# Substitutions in a nanobody directed at RsfS

The target is the bacterial ribosomal silencing factor RsfS.

Target sequence: MNFRNLAKECAGLALTKKAKEILILDIRKLTSITDYFVICNGRSNIHVETIAESIVSKLKGKGIRPLHIEGEKQAQWLLIDYVGVIVHVFYEPTRKFYGLEKLWVEGKKVKFQEGKRKKPKRSSKL

Starting nanobody, numbered sequentially along the chain: QVQLVESGGGLVQAGGSLRLSCAASGSINSFIAWGWYRQAPGKQRELVAAIISAGITLYADSVKGRFTLSRDNAKNTVYLQMNSLKPEDTAVYYCNVFRGGPYWGQGTQVTVSS

Predicted complex (target, then binder):
């Protein structure tokens, strides 16, 4: 399984549900336990649940199931473990208070395309 | 409901070592994070080290290489081994576990004299 592509897919699904501050970190140099973190916010506990449920449901339709999910009931910090990708969906104040992404500063950020595409340049060579 | 009891703080000279313990009431079989924060007088509380439920241990840059976080599942306890202590490590150290919400210990004082 290509975990870099799975991380990008999780981030894309979060974006389609209007998750904020979406970040993919390559942490392979920091640990051998997993390869990537996907971190994002919901504006409310219900929004956090919606983001997480969308990721889980969509990937289940592709035959990809999480090894473990934690935090579903209160949805202040929801963790979805896809082995090589760990998805963190925070209620925004919880993310700021815990500041765990600051510990991941040495993780290499992975670019992904957000839901809004840049308009293509109109001038092109025929 | 989870209750956390810290122990192992104290006064130590720079370069010395301390081991902090955080014992949880009852068995903690699932959590998102379990670790340590610290707060020095007049400063904001900062994360020191935490174990994420997937088994990943994270450290603040200021303590990497000096502090080691470990867990004893049978004792429902996490430990913070603090080596090569510096006066800047002086703070109240708080245990925290996050499972559905945050639970905090009462704190244990660590004082490092130069």
């Amino acid at each position: 399984m290509n975990f870099r592509n799975l991380a990008k897919e999780c981030a894309g699904l979060a974006l389609t549900k209007k998750a904020k501050e979406i970040l993919i970190l390559d942490i392979r140099k920091l640990t051998s336990i997993t390869d990537y973190f996907v971190i994002c916010n919901g504006r409310s506990n219900i929004h956090v649940e919606t983001i997480a449920e969308s990721i889980v449901s969509k990937l289940k339709g592709k035959g990809i199931r999480p090894l473990h999910i934690e935090g579903e009931k209160q949805a202040q910090w929801l963790l979805i473990d896809y082995v090589g990708v760990i998805v963190h969906v925070f209620y925004e104040p919880t993310r700021k208070f815990y500041g765990l992404e600051k510990l991941w500063v040495e993780g290499k950020k992975v670019k992904f395309q957000e839901g809004k595409r840049k308009k293509p340049k109109r001038s092109s060579k025929l | 409901q989870v209750q956390l009891v810290e122990s192992g703080g104290g006064l130590v000279q720079a370069g010395g070592s301390l081991r902090l313990s955080c014992a949880a009431s009852g068995s903690i079989n699932s959590f998102i994070a379990w670790g340590w924060y610290r707060q020095a007088p007049g400063k904001q509380r900062e994360l020191v080290a935490a174990i994420i439920s997937a088994g990943i241990t994270l450290y603040a840059d200021s303590v990497k290489g000096r502090f080691t976080l470990s867990r004893d599942n049978a004792k429902n306890t996490v430990y913070l081994q603090m080596n090569s202590l510096k006066p800047e490590d002086t703070a109240v150290y708080y245990c925290n576990v996050f499972r559905g919400g945050p639970y905090w210990g009462q704190g244990t004082q660590v004082t490092v004299s130069s």

All structures and effects on binding described here come from a computational model's assessment of the interface, and none is measured.

## 1. A54->P and G100->N

In the starting binder, A54 of CDR2 only grazes target I33, D81 and I86, and G100 of CDR3 only grazes target Q74 and Q76. The variant is a better predicted binder, and both substitutions are carried forward. P54 rests against I33, while N100 contacts target K73 and Q74 and hydrogen-bonds to the K73 backbone. Proline may stiffen CDR2, and an amide suits exposed backbone, but their contributions cannot be separated here.

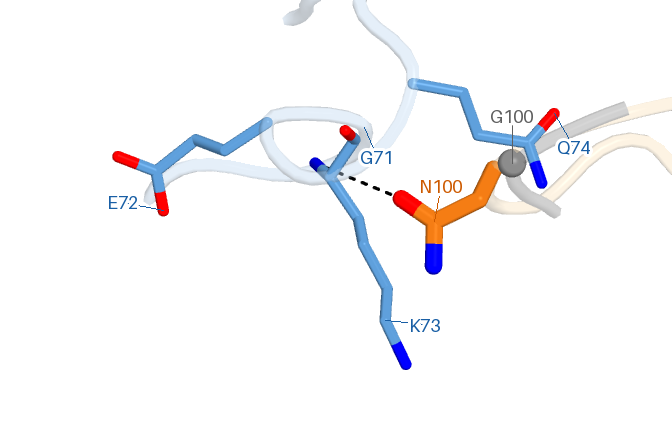
G100->N beside target G71, E72, K73 and Q74, with the old side chain gray, the new one orange and target residues blue. Dashes in these pictures mark polar contacts in a single prediction; the text follows the consensus of the predictions, so the two can differ.

## 2. S30->L, I32->R and L58->I

In CDR1, S30 hydrogen-bonds to target E70, and I32 lies against target E70, W77 and L79. L58 of CDR2 contacts target L103 and W104. The result is a large predicted loss, with no reliable placement of the binder. Burying arginine's charge against W77 and L79 is a plausible cause, though the other substitutions may contribute.

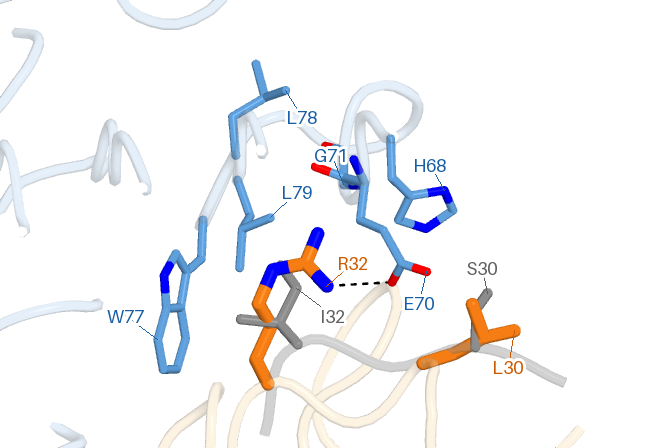
I32->R and S30->L with target H68, E70, W77 and L79.

## 3. N100->F

Binder N100 touches target K73 and Q74 and hydrogen-bonds to the K73 backbone. Phenylalanine here is predicted to be strongly deleterious, and the model no longer settles on a complex. The ring cannot replace the amide's hydrogen bond and is probably too bulky and nonpolar for this loop.

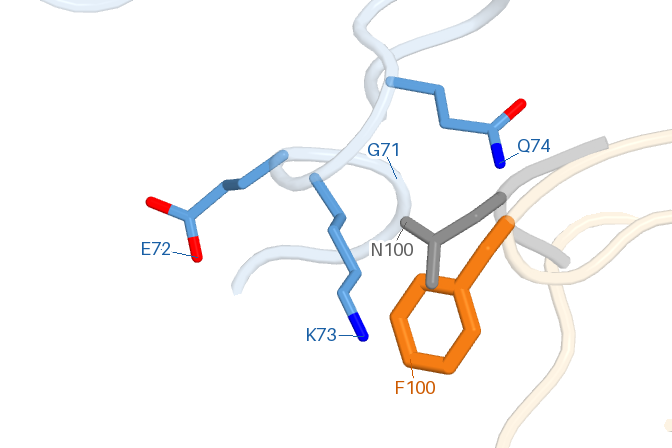
N100->F laid onto the earlier design's pose, near target G71, E72, K73 and Q74.

## 4. S30->N and F98->V

Binder S30 hydrogen-bonds to target E70, and F98 of CDR3 contacts target Q76, W77, T94 and Y98. The pair is predicted to be roughly neutral and is not retained. N30 touches E70 without the hydrogen bond, and V98 keeps only W77 and Y98. Those aromatic contacts may be the ones that matter most at position 98, unless the two substitutions offset each other.

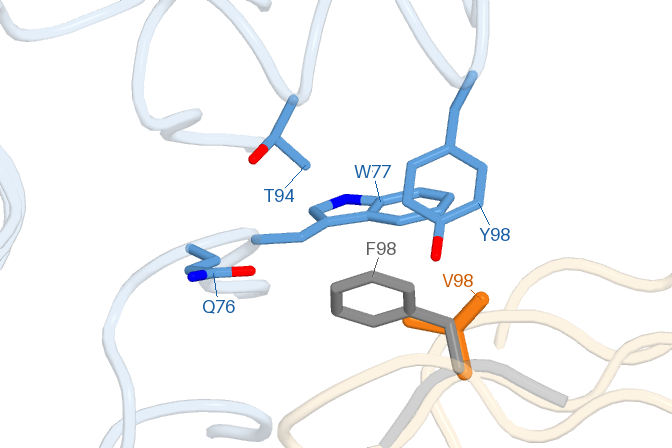
F98->V among target Q76, W77, T94 and Y98.

## 5. R99->Q

R99 in CDR3 has only marginal contact with target G71 and W77. The glutamine variant is superior by the score and becomes the best design so far. Q99 merely brushes G71, but binder P102 now meets target Y98. Removing a long, charged side chain may let CDR3 settle differently, although the contacts offer little explanation.

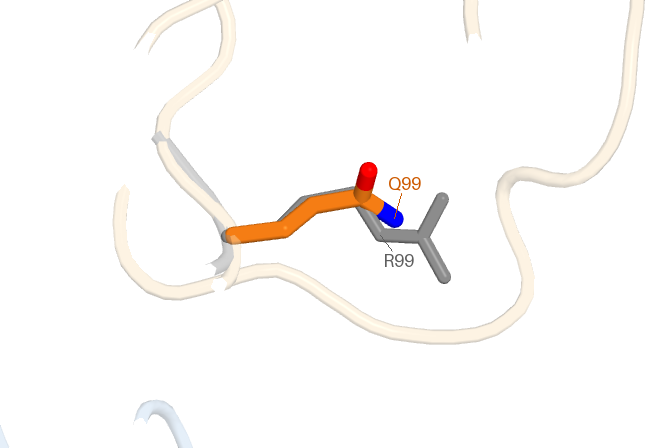
R99->Q, with no target residue close enough to be drawn.

## 6. Y59->L, N100->Q and G101->S

Y59 of CDR2 skims target L103, and G101 of CDR3 skims target Q74 and Q76. Binder N100 now contacts target G71, K73 and Q74, with its hydrogen bond to the K73 backbone. Together the substitutions give a predicted gain, and all three are kept. L59 and S101 remain peripheral, whereas Q100 preserves the earlier contacts and also hydrogen-bonds to the Q74 backbone. Glutamine's longer reach is a reasonable explanation, but it is not tested alone.

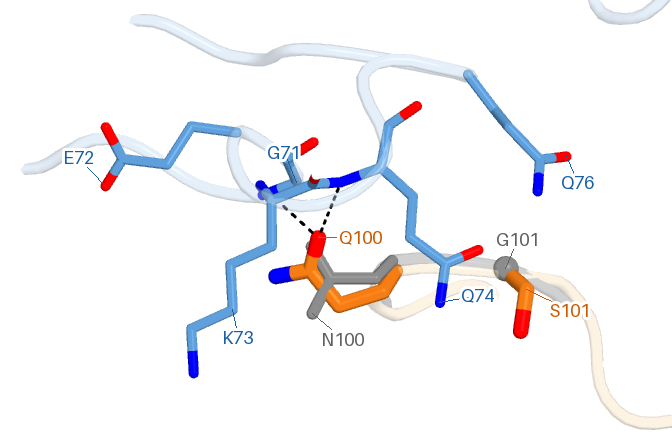
N100->Q and G101->S beside target G71, K73, Q74 and Q76.

## 7. F31->K, I52->V and S53->D

F31 of CDR1 scarcely reaches target E70. In CDR2, I52 now contacts target L100, and S53 hydrogen-bonds to target H68. This variant is a far poorer predicted binder and has no dependable pose. Aspartate may be repelled by target E70 and D81, and valine may fall short of L100, but no single cause can be assigned.

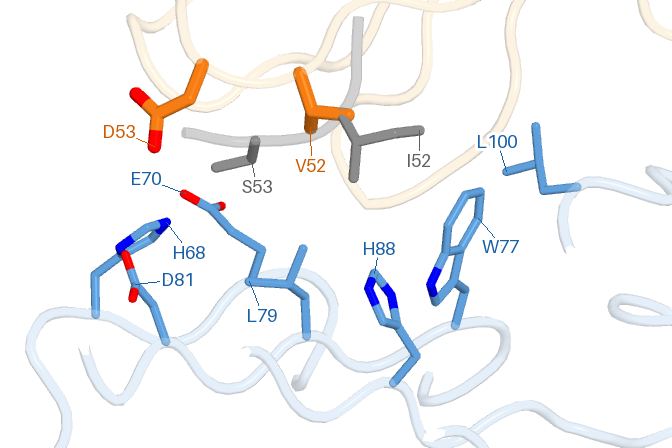
I52->V and S53->D laid onto the earlier design's pose, with target H68, E70, D81 and L100.

## 8. G55->F and Q100->N

G55 of CDR2 grazes target I33, while binder Q100 hydrogen-bonds to the backbone of target K73 and Q74. The variant is inferior by the score and is set aside. F55 gains no real contact, and N100 loses the bond to Q74. This fits a preference for the longer amide, though replacing a flexible glycine could also strain CDR2.

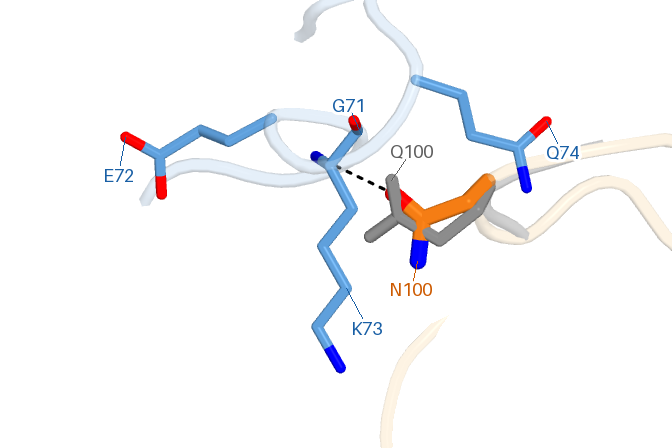
Q100->N beside target G71, E72, K73 and Q74.

## 9. I52->K, L58->M and P102->F

Binder I52 and L58 rest against target L100 and L103, respectively, and P102 of CDR3 lies at the margin of target Q76 and Y98. A large predicted loss follows, and the model cannot place the binder with confidence. Lysine's charge probably suits the hydrophobic surface around L100 poorly, although the methionine or the loss of proline's rigidity may share the cost.

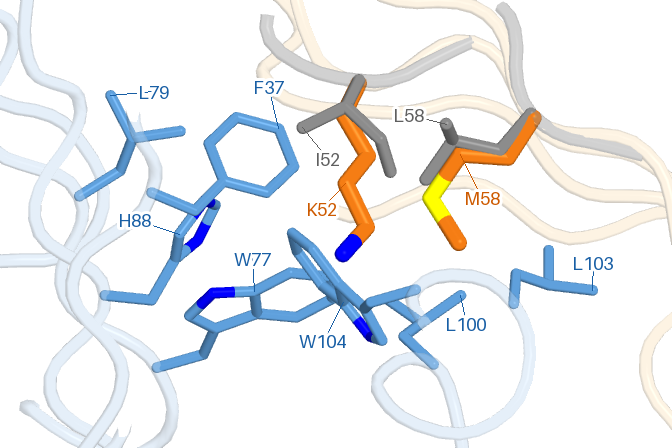
I52->K and L58->M laid onto the earlier design's pose, with target W77, L100, L103 and W104.

## 10. I32->D and P102->I

Binder I32 covers target E70, W77 and L79, while P102 makes only slight contact with target Q76 and Y98. The combination is predicted to be highly deleterious, leaving the arrangement of the complex uncertain. Aspartate would remove hydrophobic contact and put a negative charge beside E70, making it the likelier culprit, though P102->I is not excluded.

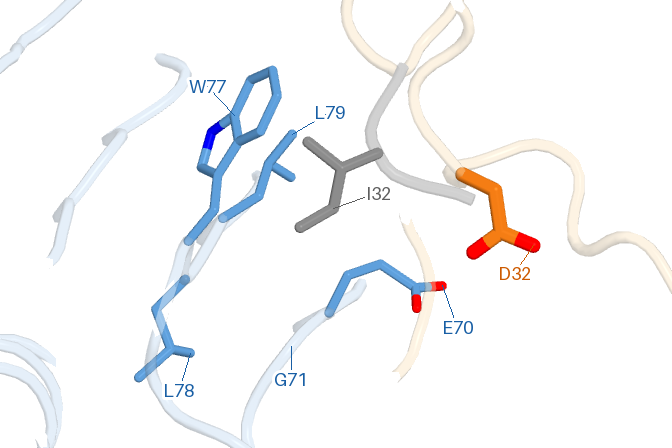
I32->D with target E70, W77 and L79.

## 11. Q100->R

Binder Q100 lies along target G71, K73 and Q74, hydrogen-bonding to the backbone of the last two. With arginine, the design is a much poorer predicted binder and adopts a different pose. R100 forms a salt bridge with target D81, hydrogen-bonds to the backbone of target I33 and V83, and leans on V83. Its length and charge may fit badly beside K73. Attractive new contacts need not mean improvement when they replace the original binding mode.

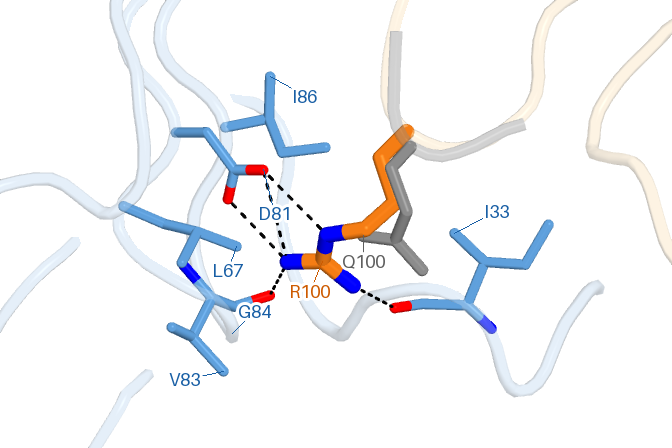
Q100->R with the old binder laid onto the new pose, near target I33, D81 and V83.

## 12. S30->K and F98->L

Binder S30 hydrogen-bonds to target E70, and F98 touches target Q76, W77, T94 and Y98. The variant is far inferior by the score. K30 meets E70 without a salt bridge, and L98 retains only W77 and Y98. Variant 4 tolerates similar losses, so the difference may lie elsewhere: binder Q100 loses its contacts with target G71 and Q74, including the Q74 hydrogen bond. A new contact between binder P54 and target I86 apparently does not compensate.

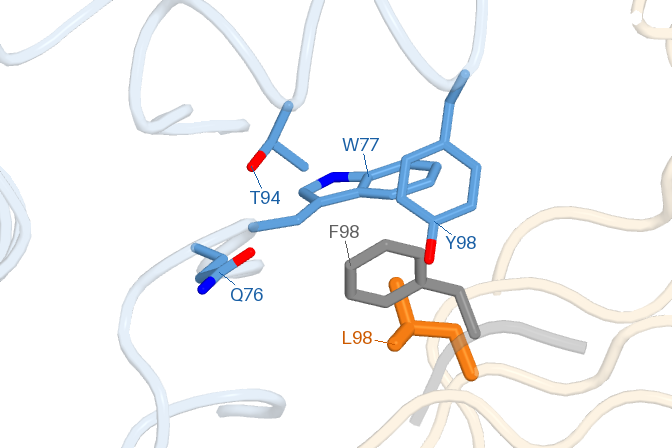
F98->L among target Q76, W77, T94 and Y98.

## 13. F31->S and Q100->R

Binder F31 brushes target E70, and Q100 is hydrogen-bonded to the backbone of target K73 and Q74. The predicted loss is large, and the pose shifts. S31 has no stable contact, while R100 again engages target D81 and the backbone of I33 and V83. Binder S30 loses its bond to E70, and I32 leaves target E70 and W77. Given variant 11, arginine is probably sufficient to explain the result.

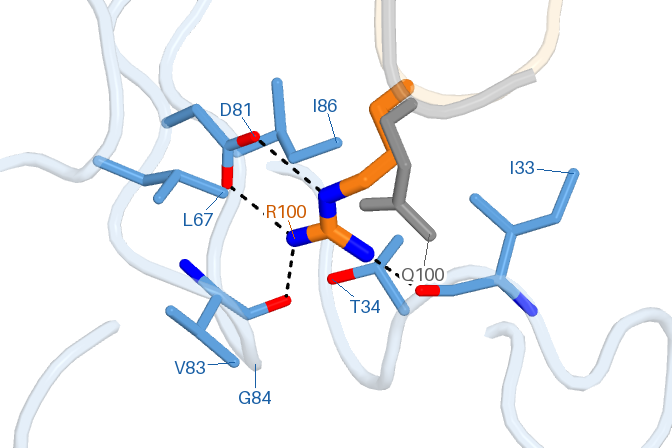
Q100->R with the old binder laid onto the new pose, beside target I33, T34, D81 and V83.

## 14. S30->E and I32->V

Binder S30 and I32 both contact target E70, the former by a hydrogen bond, and I32 also reaches target W77 and L79. These substitutions are predicted to be strongly deleterious, and no trustworthy pose emerges. Glutamate would face the like charge of E70, and the smaller valine may cover the hydrophobic patch less well. Either could be responsible.

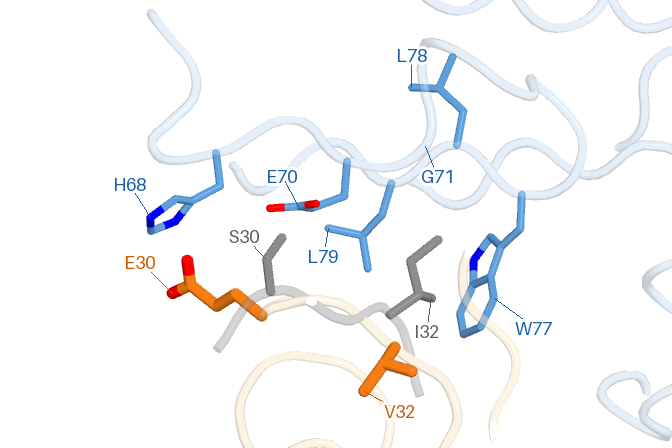
I32->V and S30->E with target H68, E70, W77 and L79.

## 15. P54->N

Binder P54 sits against target I33. Replacing it with asparagine yields a far poorer predicted binder. N54 only skims target I33, T34, D81 and I86, and binder I52 loses target L100. Because the damage extends to a nearby residue, proline probably shapes CDR2 as well as supplying a nonpolar contact.

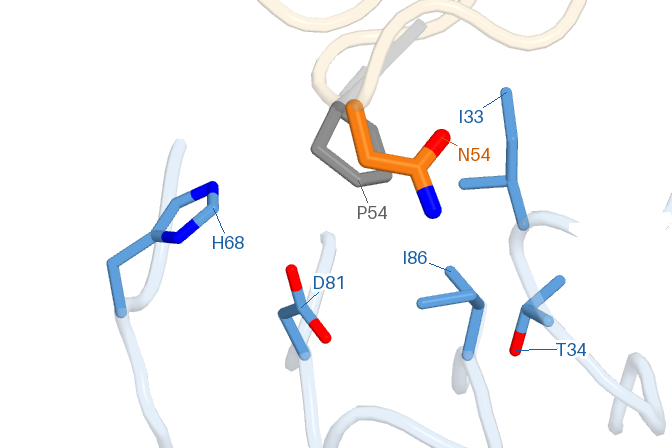
P54->N near target I33, T34, D81 and I86.

## 16. S53->M, F98->M and P102->K

Binder S53 hydrogen-bonds to target H68, F98 contacts target Q76, W77, T94 and Y98, and P102 grazes Q76 and Y98. By the score, the variant is greatly inferior. M53 forfeits the hydrogen bond, M98 keeps only W77 and Y98, and K102 finds no consistent partner. Binder I52 gains target W104, but binder R45, I56 and Q100 lose target F97, T34 and G71, respectively. This suggests a general loosening that cannot be traced to one substitution.

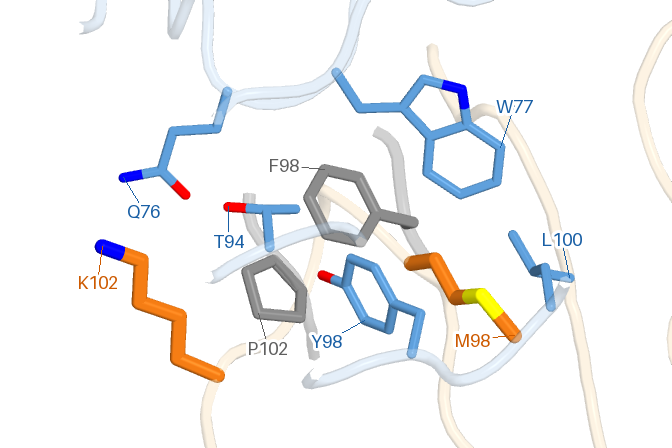
F98->M and P102->K with target Q76, W77, T94 and Y98.

## 17. P54->G

The ring of binder P54 contacts target I33. Glycine in its place brings a large predicted loss. G54 is only loosely associated with target I33 and D81, and binder I52 again parts from target L100. That two quite different replacements have the same effect supports the inference that proline holds CDR2 in a favorable shape.

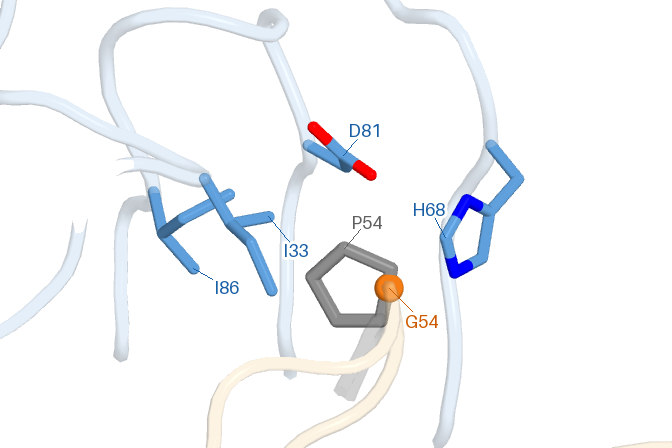
P54->G near target I33, H68, D81 and I86.

## 18. I32->L and S53->A

Binder I32 lies against target E70, W77 and L79, and S53 hydrogen-bonds to target H68. Although chemically modest, the pair is predicted to be highly deleterious. L32 keeps the same partners, but A53 cannot form the hydrogen bond and only brushes target L79 and I86. Binder I52, P54 and F98 also lose target L100, I33 and Q76, respectively. The serine hydroxyl may anchor CDR2, though leucine's different branching could also displace the binder.

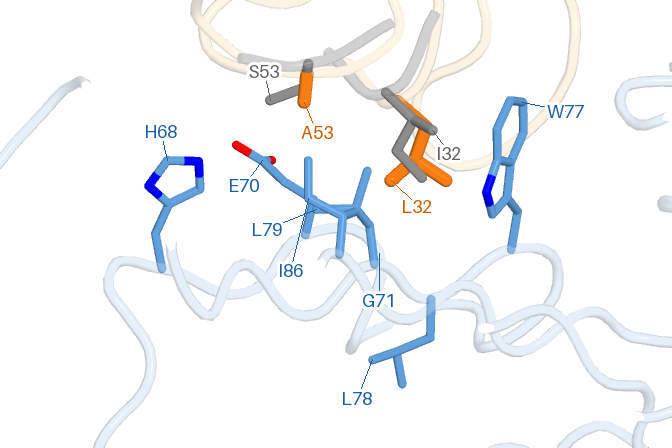
I32->L and S53->A with target H68, E70, W77, L79 and I86.

## 19. F31->R, I32->F and A50->L

Binder F31 grazes target E70, I32 contacts target E70, W77 and L79, and A50 of CDR2 has no steady partner. The variant is a much poorer predicted binder. R31 hydrogen-bonds to target H68, F32 keeps the isoleucine's partners, and L50 reaches W77. However, binder S53 loses its bond to H68, and I52 and P54 lose target L100 and I33. The added bulk may push CDR2 away from the surface.

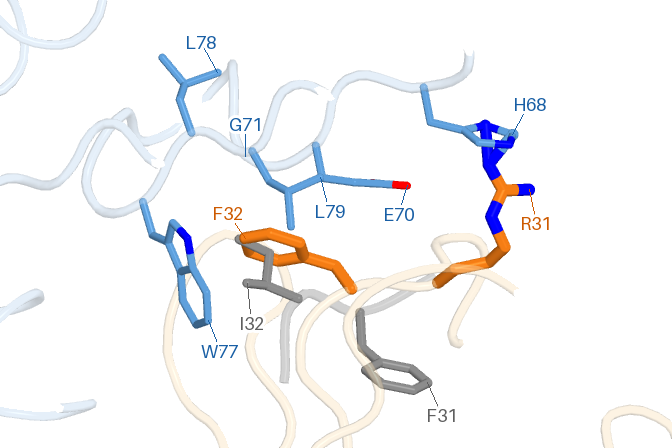
I32->F and F31->R with target H68, E70, W77 and L79.

## The final design and what RsfS wants from a binder

Variant 6 is the best design overall. It differs from the start by A54->P, Y59->L, R99->Q, G100->Q and G101->S, and is a far better predicted binder with a confidently modelled interface.

Final sequence: QVQLVESGGGLVQAGGSLRLSCAASGSINSFIAWGWYRQAPGKQRELVAAIISPGITLLADSVKGRFTLSRDNAKNTVYLQMNSLKPEDTAVYYCNVFQQSPYWGQGTQVTVSS

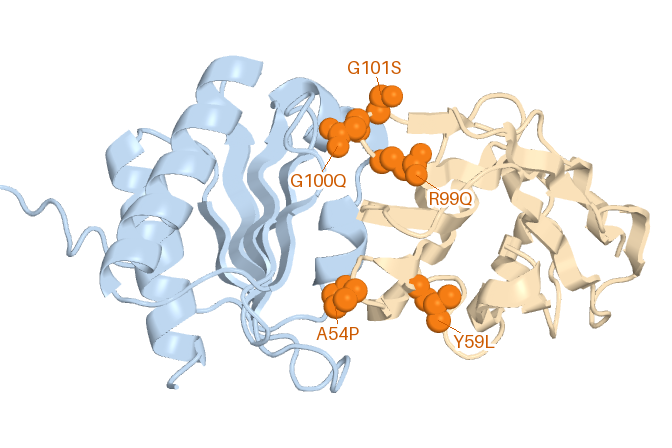
The whole final complex, with the target pale blue, the binder pale orange and the side chains that differ from the start as orange spheres.

The predictions favor close hydrophobic coverage of the target's strands and adjoining helical surface. Binder I32 and A33 cover target W77, with I32 also reaching L79, and F98 spans target W77 and Y98. Valine appears tolerable at position 98, at least alongside N30. Binder I52, L47 and L58 meet target L100 and L103, and I56 meets target T31, I33, T34 and F37. From the framework, Y37, R45 and W104 cover target F97 and Y98.

Around this core, the predictions favor uncharged polar side chains: glutamine at binder position 100 for the backbone of target K73 and Q74, serine at 53 for target H68, and serine or perhaps asparagine at 30 for target E70. They also favor proline at 54, against target I33, and glutamine over arginine at 99.

The clearest things to avoid, each predicted from a single substitution, are phenylalanine or arginine at binder position 100 and asparagine or glycine at 54. Charged residues at 30, 32, 52 or 53 also appear unfavorable, as does any tested replacement of I32, S53 or P102, but that evidence comes only from combined substitutions.